The target is a cytochrome P460 domain-containing protein from Pseudomonadota.

Target sequence: MYKRHLVLVFAFLVPAGAIQAEPPFSGPEDVAFAGALWKAMEQSQLVGSNRFQSMPYQTPPPHGHMVEVLEGDISVDGRKDLVIVKKNFGKTKKETSQEIADNPDAFMTSITVMFKREAGYDEDNKNWFWAKYMPNGELMKNPKGMALAGRVAKGAKVACIACHSAAPGGDYVFIHDRYK

Starting minibinder sequence: MSAPARAVEREVRRRIREMKKEGEPSPYELNKLLVDILRTEDFKESGLTPNELFKMIMRVNAEE

A model of the two together, with the target as the first chain:
């Protein structure tokens, strides 16, 4: 008779109390860490109202939207490691690189961030913590209201794609001409 | 410029010359250089703002 233990013995049976672990993202620890991460990035002037200017570029077709990607090290909760910050620009893809570079605050739509967490955090995905923010630092949410912060398997692939596609050819000629 | 600001420009130029041995630096590589230099003691002592450093990097990249 499995009345009391169905909750804990469930492999392919029912028991309620031993069910699925929390989702890999949107937990209270994920949200708290995303907040600490934002503050550390602000202190390094990577995001927020005092952020420094950096070079935007156009992503490869078919999407073609403008981004700025910054890579560096920051300390979060006393531990220093790698951060990758991707700022996404443009609402319609009609904005030129020059228009965005001239007034990035008017065109920034979201900020995706990856931070390398400590050994043991998520070894199968190289310990990446992933978060997606509004430009003001509020976490974005999926349609179910879950905060986009935590262990997101797709986030590691997005970071690798961002690193590999940071140099999309000559479509950035306008930026170089602007600084001649 | 101050001596630390001159050291900043020398290092920016050195790094860009090294990158150009492999081809034109990408925007990503130039942004990484920016972040790296912002953290140096020479930059912190230079009196340069981060945006002045950004403009220096763009200028040096165009010159080299």
């Amino acid at each position: 008779m499995y009345k009391r233990h169905l909750v804990l013995v469930f492999a392919f049976l029912v028991p309620a109390g031993a069910i699925q672990a929390e989702p890999p993202f949107s937990g209270p620890e994920d949200v708290a860490f995303a907040g600490a991460l934002w503050k550390a990035m602000e202190q390094s002037q990577l995001v927020g109202s005092n952020r420094f200017q950096s070079m935007p570029y156009q992503t490869p077709p078919p999407h073609g939207h403008m981004v700025e990607v910054l890579e560096g090290d920051i300390s979060v909760d006393g531990r220093k490691d790698l951060v990758i910050v991707k700022k996404n620009f443009g609402k319609t893809k009609k904005e030129t690189s020059q228009e965005i570079a001239d007034n990035p605050d008017a065109f920034m739509t979201s900020i995706t961030v990856m931070f390398k967490r400590e050994a043991g955090y998520d070894e199968d995905n190289k310990n990446w913590f992933w978060a997606k923010y509004m430009p003001n630092g509020e976490l974005m949410k999926n349609p179910k209201g879950m905060a986009l912060a935590g262990r997101v398997a797709k986030g590691a692939k997005v970071a690798c794609i961002a690193c590999h596609s940071a140099a999309p050819g000559g479509d950035y000629v306008f930026i170089h001409d602007r600084y001649k | 410029m101050s001596a630390p600001a001159r050291a900043v420009e020398r290092e920016v130029r050195r790094r860009i010359r090294e990158m150009k041995k492999e081809g034109e630096p990408s925007p990503y590589e130039l942004n990484k250089l920016l972040v790296d230099i912002l953290r140096t003691e020479d930059f912190k002592e230079s009196g340069l703002t981060p945006n002045e450093l950004f403009k220096m990097i763009m200028r040096v990249n165009a010159e080299e």

All structures here are modelled, so every effect on binding is a prediction rather than a measurement.

## Trial 1

The swap is Glu29 to Tyr in binder helix 2, where the glutamate has no consistent contact with the target. The variant is predicted to bind more tightly and becomes the parent, the design on which further swaps are made. Tyr29 only grazes target Tyr179, while the binder shifts and its Val35 leaves target Phe52. These contacts do not explain the gain.

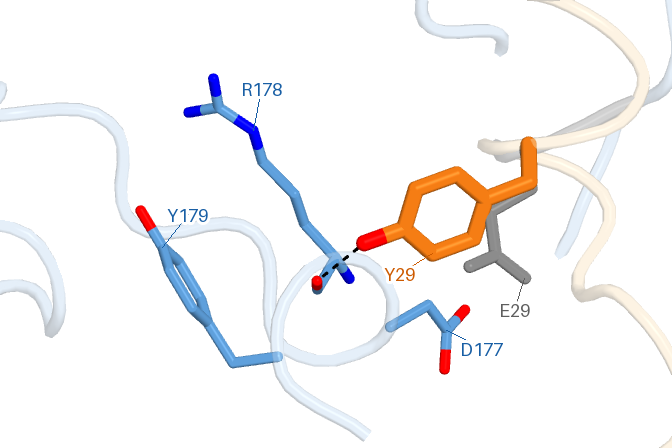
Glu29 to Tyr (old side chain gray, new orange) near target Asp177, Arg178 and Tyr179 (blue), with the old binder overlaid on the new pose. These views use one predicted model apiece and draw its polar contacts as dashes; the text counts only contacts that most of the models share.

## Trial 2

Binder helix 2 takes Tyr28 to Ile, Tyr29 to Phe, Leu38 to Glu and Arg39 to Lys. In the parent, Tyr28 lies against target Tyr57, Val69, Glu71 and Ile175 and hydrogen-bonds to Glu71. Tyr29 grazes target Tyr179, Leu38 meets target Phe52, and Arg39 forms a salt bridge with target Asp73.

The modelled interface deteriorates, and the parent stays. In a different pose, Glu38 pairs with target Arg178, but Ile28 only brushes target Tyr57, and Phe29 and Lys39 lack steady partners. The new salt bridge probably cannot repay the lost packing and polar contacts.

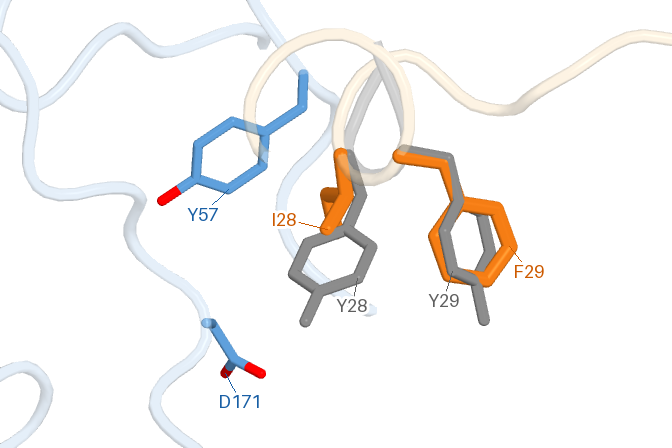
Tyr28 to Ile and Tyr29 to Phe near target Tyr57 and Asp171, with the old binder overlaid on the new pose.

## Trial 3

The swaps are Arg15 to Leu in helix 1, Ser26 to Asn in a loop, and Val35 to Met and Leu38 to Met in helix 2. Arg15 and Ser26 have no regular target contacts, whereas Val35 touches target Leu70 and Leu38 target Phe52.

The set is expected to help and is carried forward. Met35 reaches target Leu46, Phe52, Leu70 and Glu71. Met38 keeps the contact with target Phe52, which binder Asn51 now also meets. Asn26 skims target Tyr57 and Pro168, and Leu15 remains unengaged. The long, flexible Met35 plausibly fills this largely hydrophobic patch better than valine, although its contribution is not isolated here.

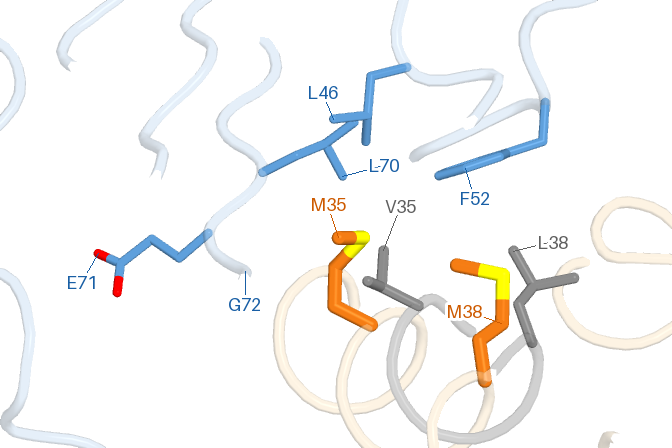
Val35 to Met and Leu38 to Met beside target Leu46, Phe52, Leu70 and Glu71.

## Trial 4

The swap is Asn31 to Ile in helix 2. The asparagine sits against target Met55 and Leu70 and hydrogen-bonds to the Met55 backbone. The variant is predicted to bind far more weakly and is dropped. It cannot be placed reliably on the target, perhaps because isoleucine is branched and has no amide to satisfy the target backbone.

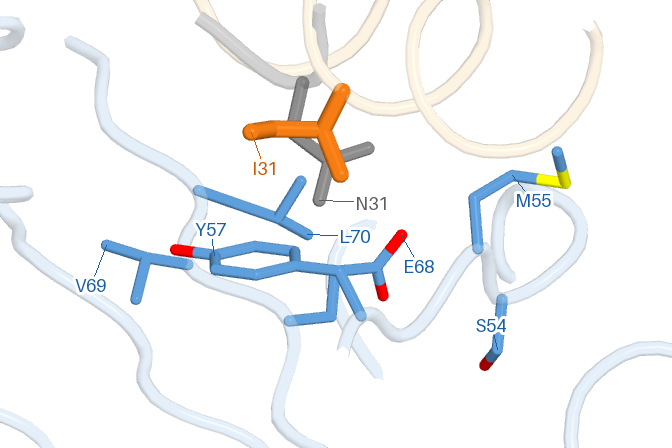
Asn31 to Ile among target Ser54, Met55, Val69 and Leu70.

## Trial 5

This trial combines Pro27 to Gly, Tyr28 to Glu, Asn31 to Ile and, in helix 4, Asn51 to Ile. Pro27 rests on target Met55 and Tyr57, and Tyr28 on target Tyr57, Val69 and Glu71. Asn31 and Asn51 hydrogen-bond to the target backbone at Met55 and Gln53, respectively.

The combination is predicted to be very harmful and is discarded. No dependable pose emerges. Ile31 is damaging alone and may suffice to explain this.

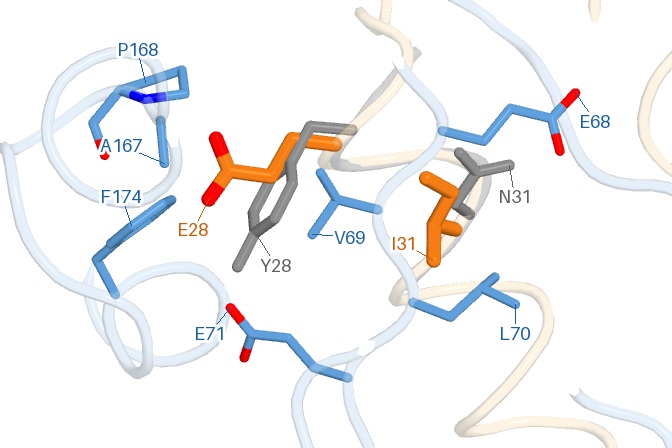
Asn31 to Ile and Tyr28 to Glu, superposed on the parent's pose near target Val69, Leu70 and Glu71.

## Trial 6

The binder receives Leu30 to Phe, Lys32 to Gln and Phe54 to Val. Leu30 contacts target Met55, Lys32 lightly touches target Glu71, and Phe54, in helix 4, covers target Gln53, Ser54 and Met55.

The modelled interface deteriorates sharply, so the parent is retained. Gln32 meets target Glu71 and hydrogen-bonds to the target Val69 backbone, while binder Leu15 and Leu34 pick up target Tyr179 and Met55, respectively. However, Val54 keeps only target Met55, which Phe30 scarcely reaches. Thinner packing along this target loop probably outweighs the gains.

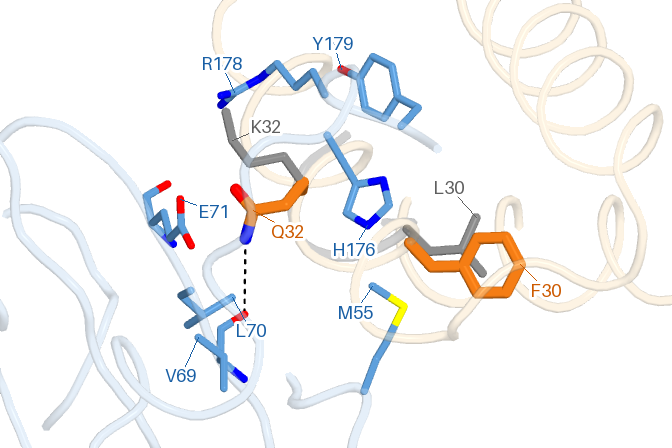
Lys32 to Gln and Leu30 to Phe with target Met55, Val69, Glu71 and Tyr179.

## Trial 7

Met35 to Asn replaces the binder side chain lying against target Leu46, Phe52, Leu70 and Glu71. The swap is expected to hurt greatly and is not kept. Asn35 hydrogen-bonds to the backbone of target Val69 and Glu71 but gives up the hydrophobic contacts. As the pose shifts, binder Tyr28 loses target Val69 and its hydrogen bond to target Glu71, and binder Asn31 trades target Leu70 for Ser54 and Tyr57. This patch appears to favor nonpolar bulk over added hydrogen bonds.

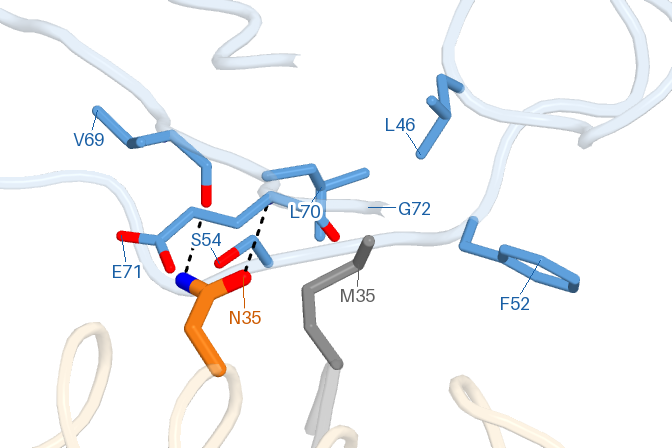
Met35 to Asn beside target Leu46, Phe52, Val69, Leu70 and Glu71.

## Trial 8

The swap is Asn51 to Ser. The asparagine leans on target Phe52 and hydrogen-bonds to the target Gln53 backbone. The variant is predicted to bind much more weakly, and the parent stands. Ser51 only brushes both residues, suggesting that it is too short to preserve the bond despite being polar.

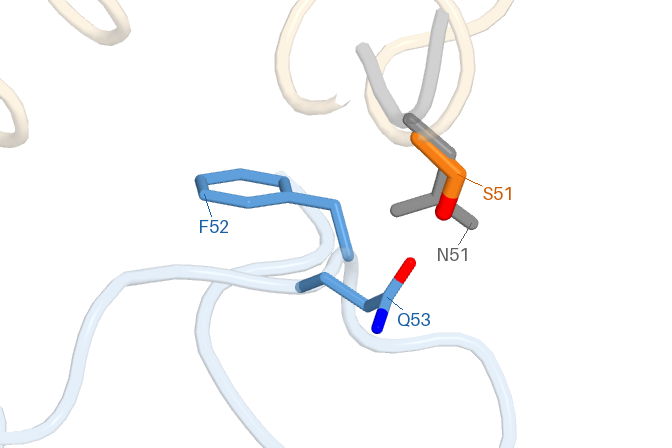
Asn51 to Ser next to target Phe52 and Gln53.

## Trial 9

Helix 2 receives Pro27 to Ala, Asn31 to Tyr, Lys32 to Leu and Arg39 to Ser. Pro27 touches target Met55 and Tyr57, Asn31 bonds to the target Met55 backbone, Lys32 grazes target Glu71, and Arg39 pairs with target Asp73.

These swaps are predicted to be strongly harmful and are set aside. The pose is too uncertain to assign contacts. A bulky ring may not fit where Asn31 approaches the backbone, but the other swaps could contribute.

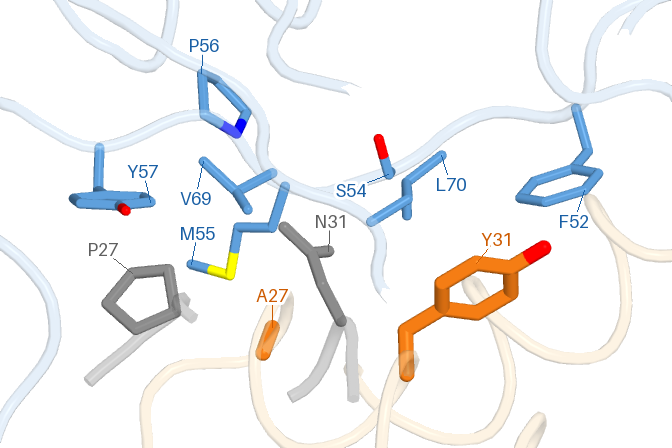
Asn31 to Tyr and Pro27 to Ala, superposed on the parent's pose near target Met55, Tyr57 and Leu70.

## Trial 10

The swaps are Ala7 to Val, Tyr29 to Ser, Leu34 to Val and Lys55 to Arg. Ala7 and Tyr29 have no consistent partners in this parent, Leu34 rests against target Phe52, and Lys55 skims target Gln53.

The set is expected to hurt badly and is dropped. No reliable placement is found. Shortening Leu34 may loosen the packing around target Phe52, and valine suits helices poorly, but neither effect is isolated.

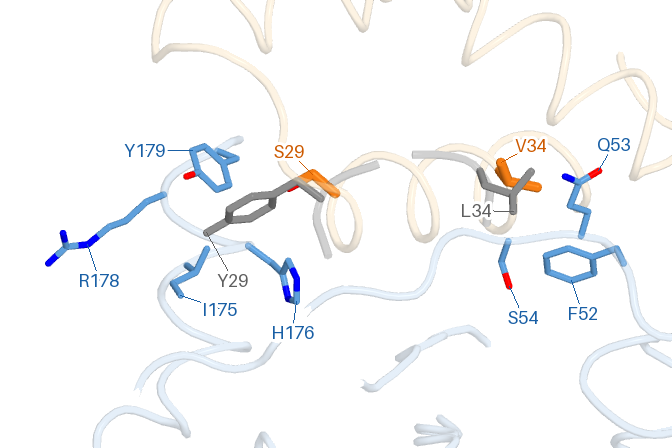
Tyr29 to Ser and Leu34 to Val with target Phe52, Ser54, Arg178 and Tyr179.

## Trial 11

This trial makes Asn26 to Ser, Arg39 to Gln and Met58 to Ala. Asn26 brushes target Tyr57 and Pro168, Arg39 forms the salt bridge with target Asp73, and Met58, in helix 4, contacts target Met55.

The modelled interface improves, and this variant becomes the parent. Ser26 has no lasting contact, while Gln39 just reaches target Lys80 and Ala58 just reaches target Met55. The pose shifts, bringing binder Lys32 against target Arg178 despite their like charges. The contacts offer no clear explanation, though smaller side chains may let the binder settle differently.

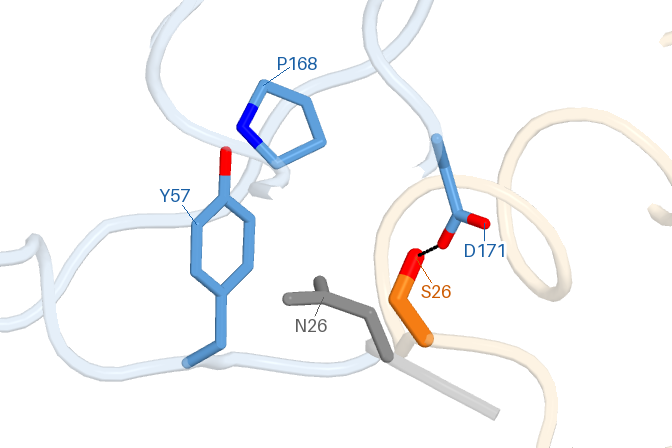
Asn26 to Ser near target Tyr57, Pro168 and Asp171.

## Trial 12

The binder takes Glu22 to Lys, Tyr29 to Glu and Gln39 to Arg. Glu22 has no steady partner, Tyr29 grazes target Asp171 and Arg178, and Gln39 grazes target Lys80.

The variant is predicted to bind more weakly and is not adopted. Lys22 and Glu29 are unengaged, Arg39 only skims target Gly72 and Asp73, and binder Lys32 leaves target Arg178. The result agrees with the preference for tyrosine over glutamate in trial 1, though these faint contacts reveal little about why.

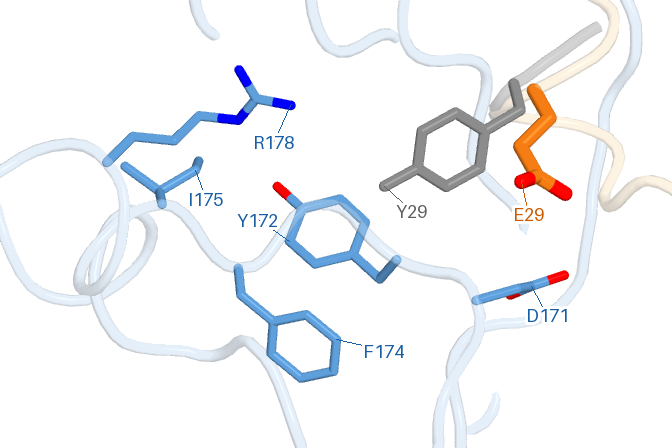
Tyr29 to Glu near target Asp171, Ile175 and Arg178.

## Trial 13

Tyr29 to Glu, Met35 to Val, Met38 to Leu and Ala58 to Met all restore starting residues. Tyr29 brushes target Asp171 and Arg178, Met35 spans target Leu46, Phe52, Leu70 and Glu71, Met38 meets target Phe52, and Ala58 skims target Met55.

The modelled interface deteriorates greatly, leaving the parent in place. In a shifted pose, Leu38 holds target Phe52 and Met58 regains target Met55. Glu29 lacks a partner, Val35 misses target Leu46, and binder Lys32 and Asn51 lose target Arg178 and Phe52, respectively. Poorer coverage of the hydrophobic patch is a plausible contributor.

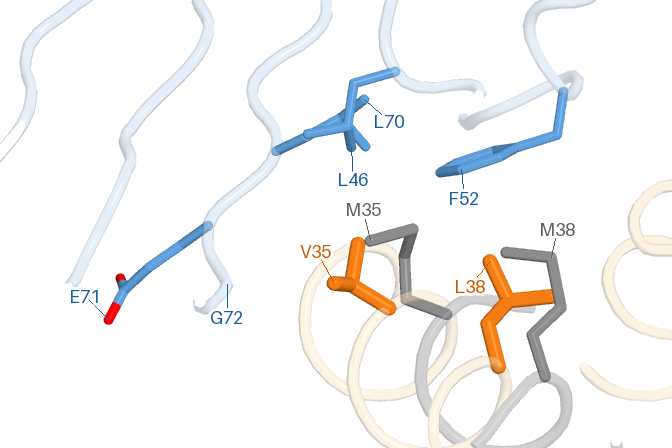
Met35 to Val and Met38 to Leu beside target Leu46, Phe52 and Leu70.

## Trial 14

The swaps are Glu22 to Gln, Asn31 to Ile, Lys32 to Leu and Phe54 to Tyr. Glu22 is unengaged, and Asn31 now bonds to the backbone of both target Met55 and Val69. Lys32 lies against target Glu71 and Arg178, and Phe54 covers target Gln53 through Met55.

The set is predicted to be very harmful and is discarded. As with the earlier Ile31 variants, no trustworthy pose results, which again points to the missing amide.

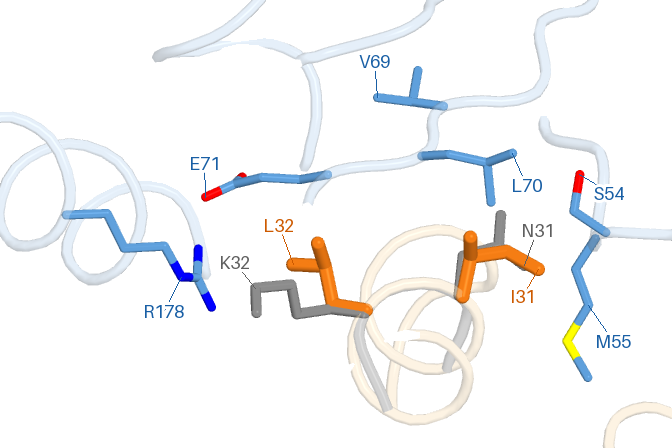
Asn31 to Ile and Lys32 to Leu, superposed on the parent's pose near target Met55, Val69, Glu71 and Arg178.

## Trial 15

This trial combines Tyr28 to Gln, Leu30 to Tyr, Asn31 to Tyr and Lys55 to Thr. Tyr28 nestles against target Tyr57, Val69 and Ile175 and hydrogen-bonds to target Glu71 and Arg178. Leu30 touches target Met55, Asn31 holds the target backbone, and Lys55 grazes target Gln53.

The variant is predicted to bind far more weakly, and the parent remains. Its placement is unresolved. Removing the ring at binder position 28 while crowding positions 30 and 31 may spoil the fit of helix 2.

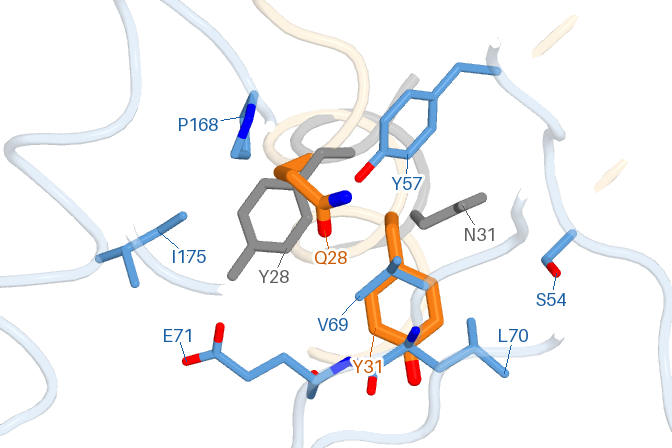
Asn31 to Tyr and Tyr28 to Gln, superposed on the parent's pose near target Tyr57, Val69, Glu71 and Ile175.

## Trial 16

The binder receives Tyr28 to Leu, Tyr29 to Lys, Gln39 to Glu and Pro50 to Ile. Tyr28 has the packing and hydrogen bonds just described, Tyr29 brushes target Asp171 and Arg178, Gln39 skims target Lys80, and Pro50 rests on target Phe52.

The swaps are expected to hurt severely and are not kept. The binder sits differently, with Ile50 still on target Phe52, Leu28 retaining only target Tyr57, and Lys29 and Glu39 unengaged. Losing the ring and hydroxyl of Tyr28 is a likely factor.

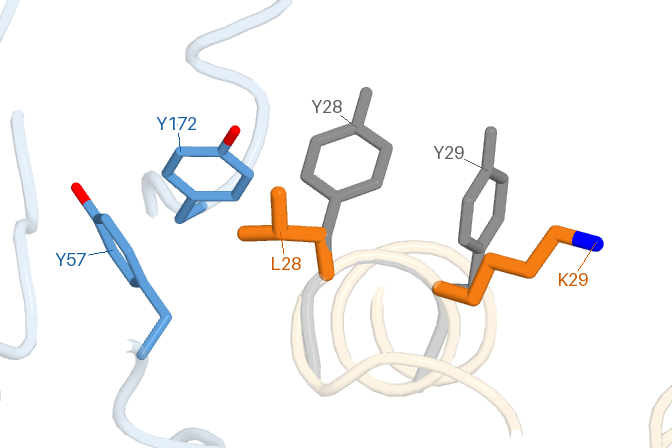
Tyr28 to Leu and Tyr29 to Lys near target Tyr57 and Tyr172, with the old binder overlaid on the new pose.

## Trial 17

Asn51 to Leu changes the binder residue that touches target Phe52 and bonds to the target Gln53 backbone. The modelled interface deteriorates sharply, and the swap is dropped. Leu51 scarcely reaches target Gln53, and binder Lys32 parts from target Arg178. Since leucine is close to asparagine in size and serine is also unfavorable, this position seems to need both the reach and the polarity of the amide.

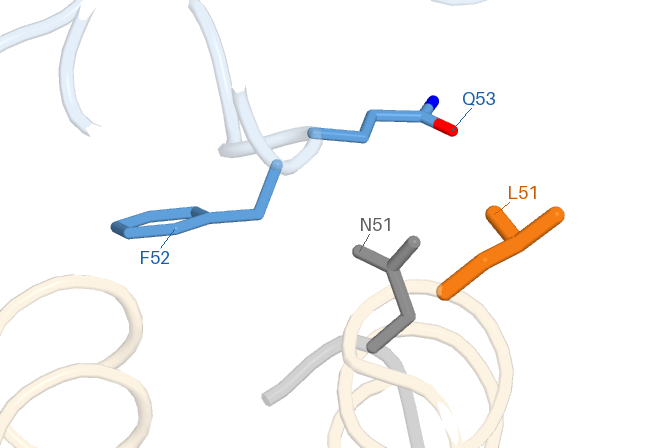
Asn51 to Leu next to target Phe52 and Gln53.

## Trial 18

The swaps are Glu22 to Asp, Ser26 to Thr and Pro50 to Ile. Of the old residues, only Pro50 has a steady contact, with target Phe52. The variant is predicted to bind more weakly, so the parent stays. Ile50 keeps that contact and Asp22 and Thr26 make none, but the pose shifts and binder Lys32 leaves target Arg178. The contacts leave the cause unclear, although a rigid proline may help position helix 4.

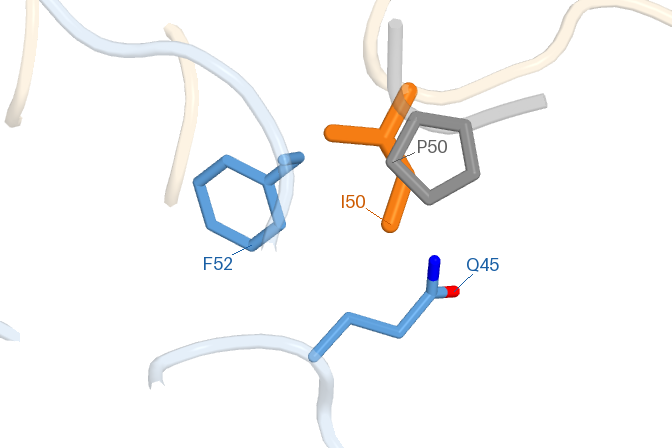
Pro50 to Ile near target Gln45 and Phe52.

## The resulting design

The best design comes from trial 11. It has a confidently modelled interface and is predicted to bind far more tightly than the start. It carries Arg15 to Leu, Glu29 to Tyr, Val35 to Met, Leu38 to Met, Arg39 to Gln and Met58 to Ala.

Final sequence: MSAPARAVEREVRRLIREMKKEGEPSPYYLNKLLMDIMQTEDFKESGLTPNELFKMIARVNAEE

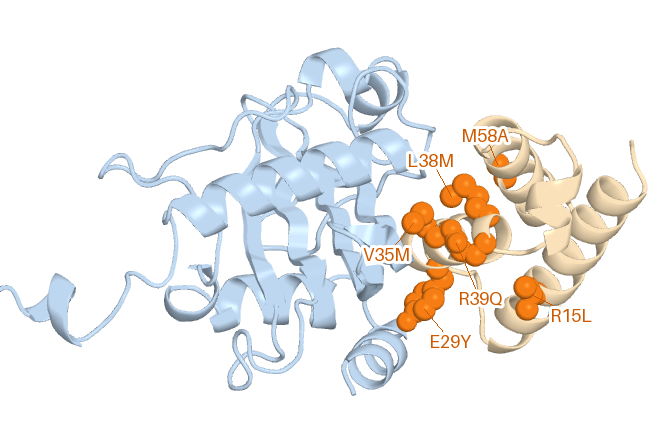
The final complex, with the target pale blue, the binder pale orange and side chains that differ from the start as orange spheres.

The predictions favor a binder whose helices 2 and 4 combine hydrogen bonds to the target backbone with hydrophobic packing. Single swaps give the firmest support to binder Asn31, bonding to target Met55 and Val69; Asn51, bonding to target Gln53; and the long, nonpolar Met35, covering target Leu46, Phe52 and Leu70. Tyrosine is also preferred to glutamate at binder position 29, despite little direct contact.

Other preferences rest on modelled contacts and combined swaps. Binder Tyr28 offers a ring to target Tyr57, Val69 and Ile175 and hydrogen bonds to target Glu71 and Arg178. The binder's nonpolar Leu34, Met38 and Pro50 surround target Phe52, while its Pro27, Leu30 and Phe54 gather around target Met55. A salt bridge to target Asp73 appears dispensable.

On the binder, the predictions argue against isoleucine at 31, serine or leucine at 51, and a short polar side chain at 35. Less directly, they disfavor tyrosine at 31, removing the rings at 28 or 54, and trading established packing for a new hydrogen bond or salt bridge.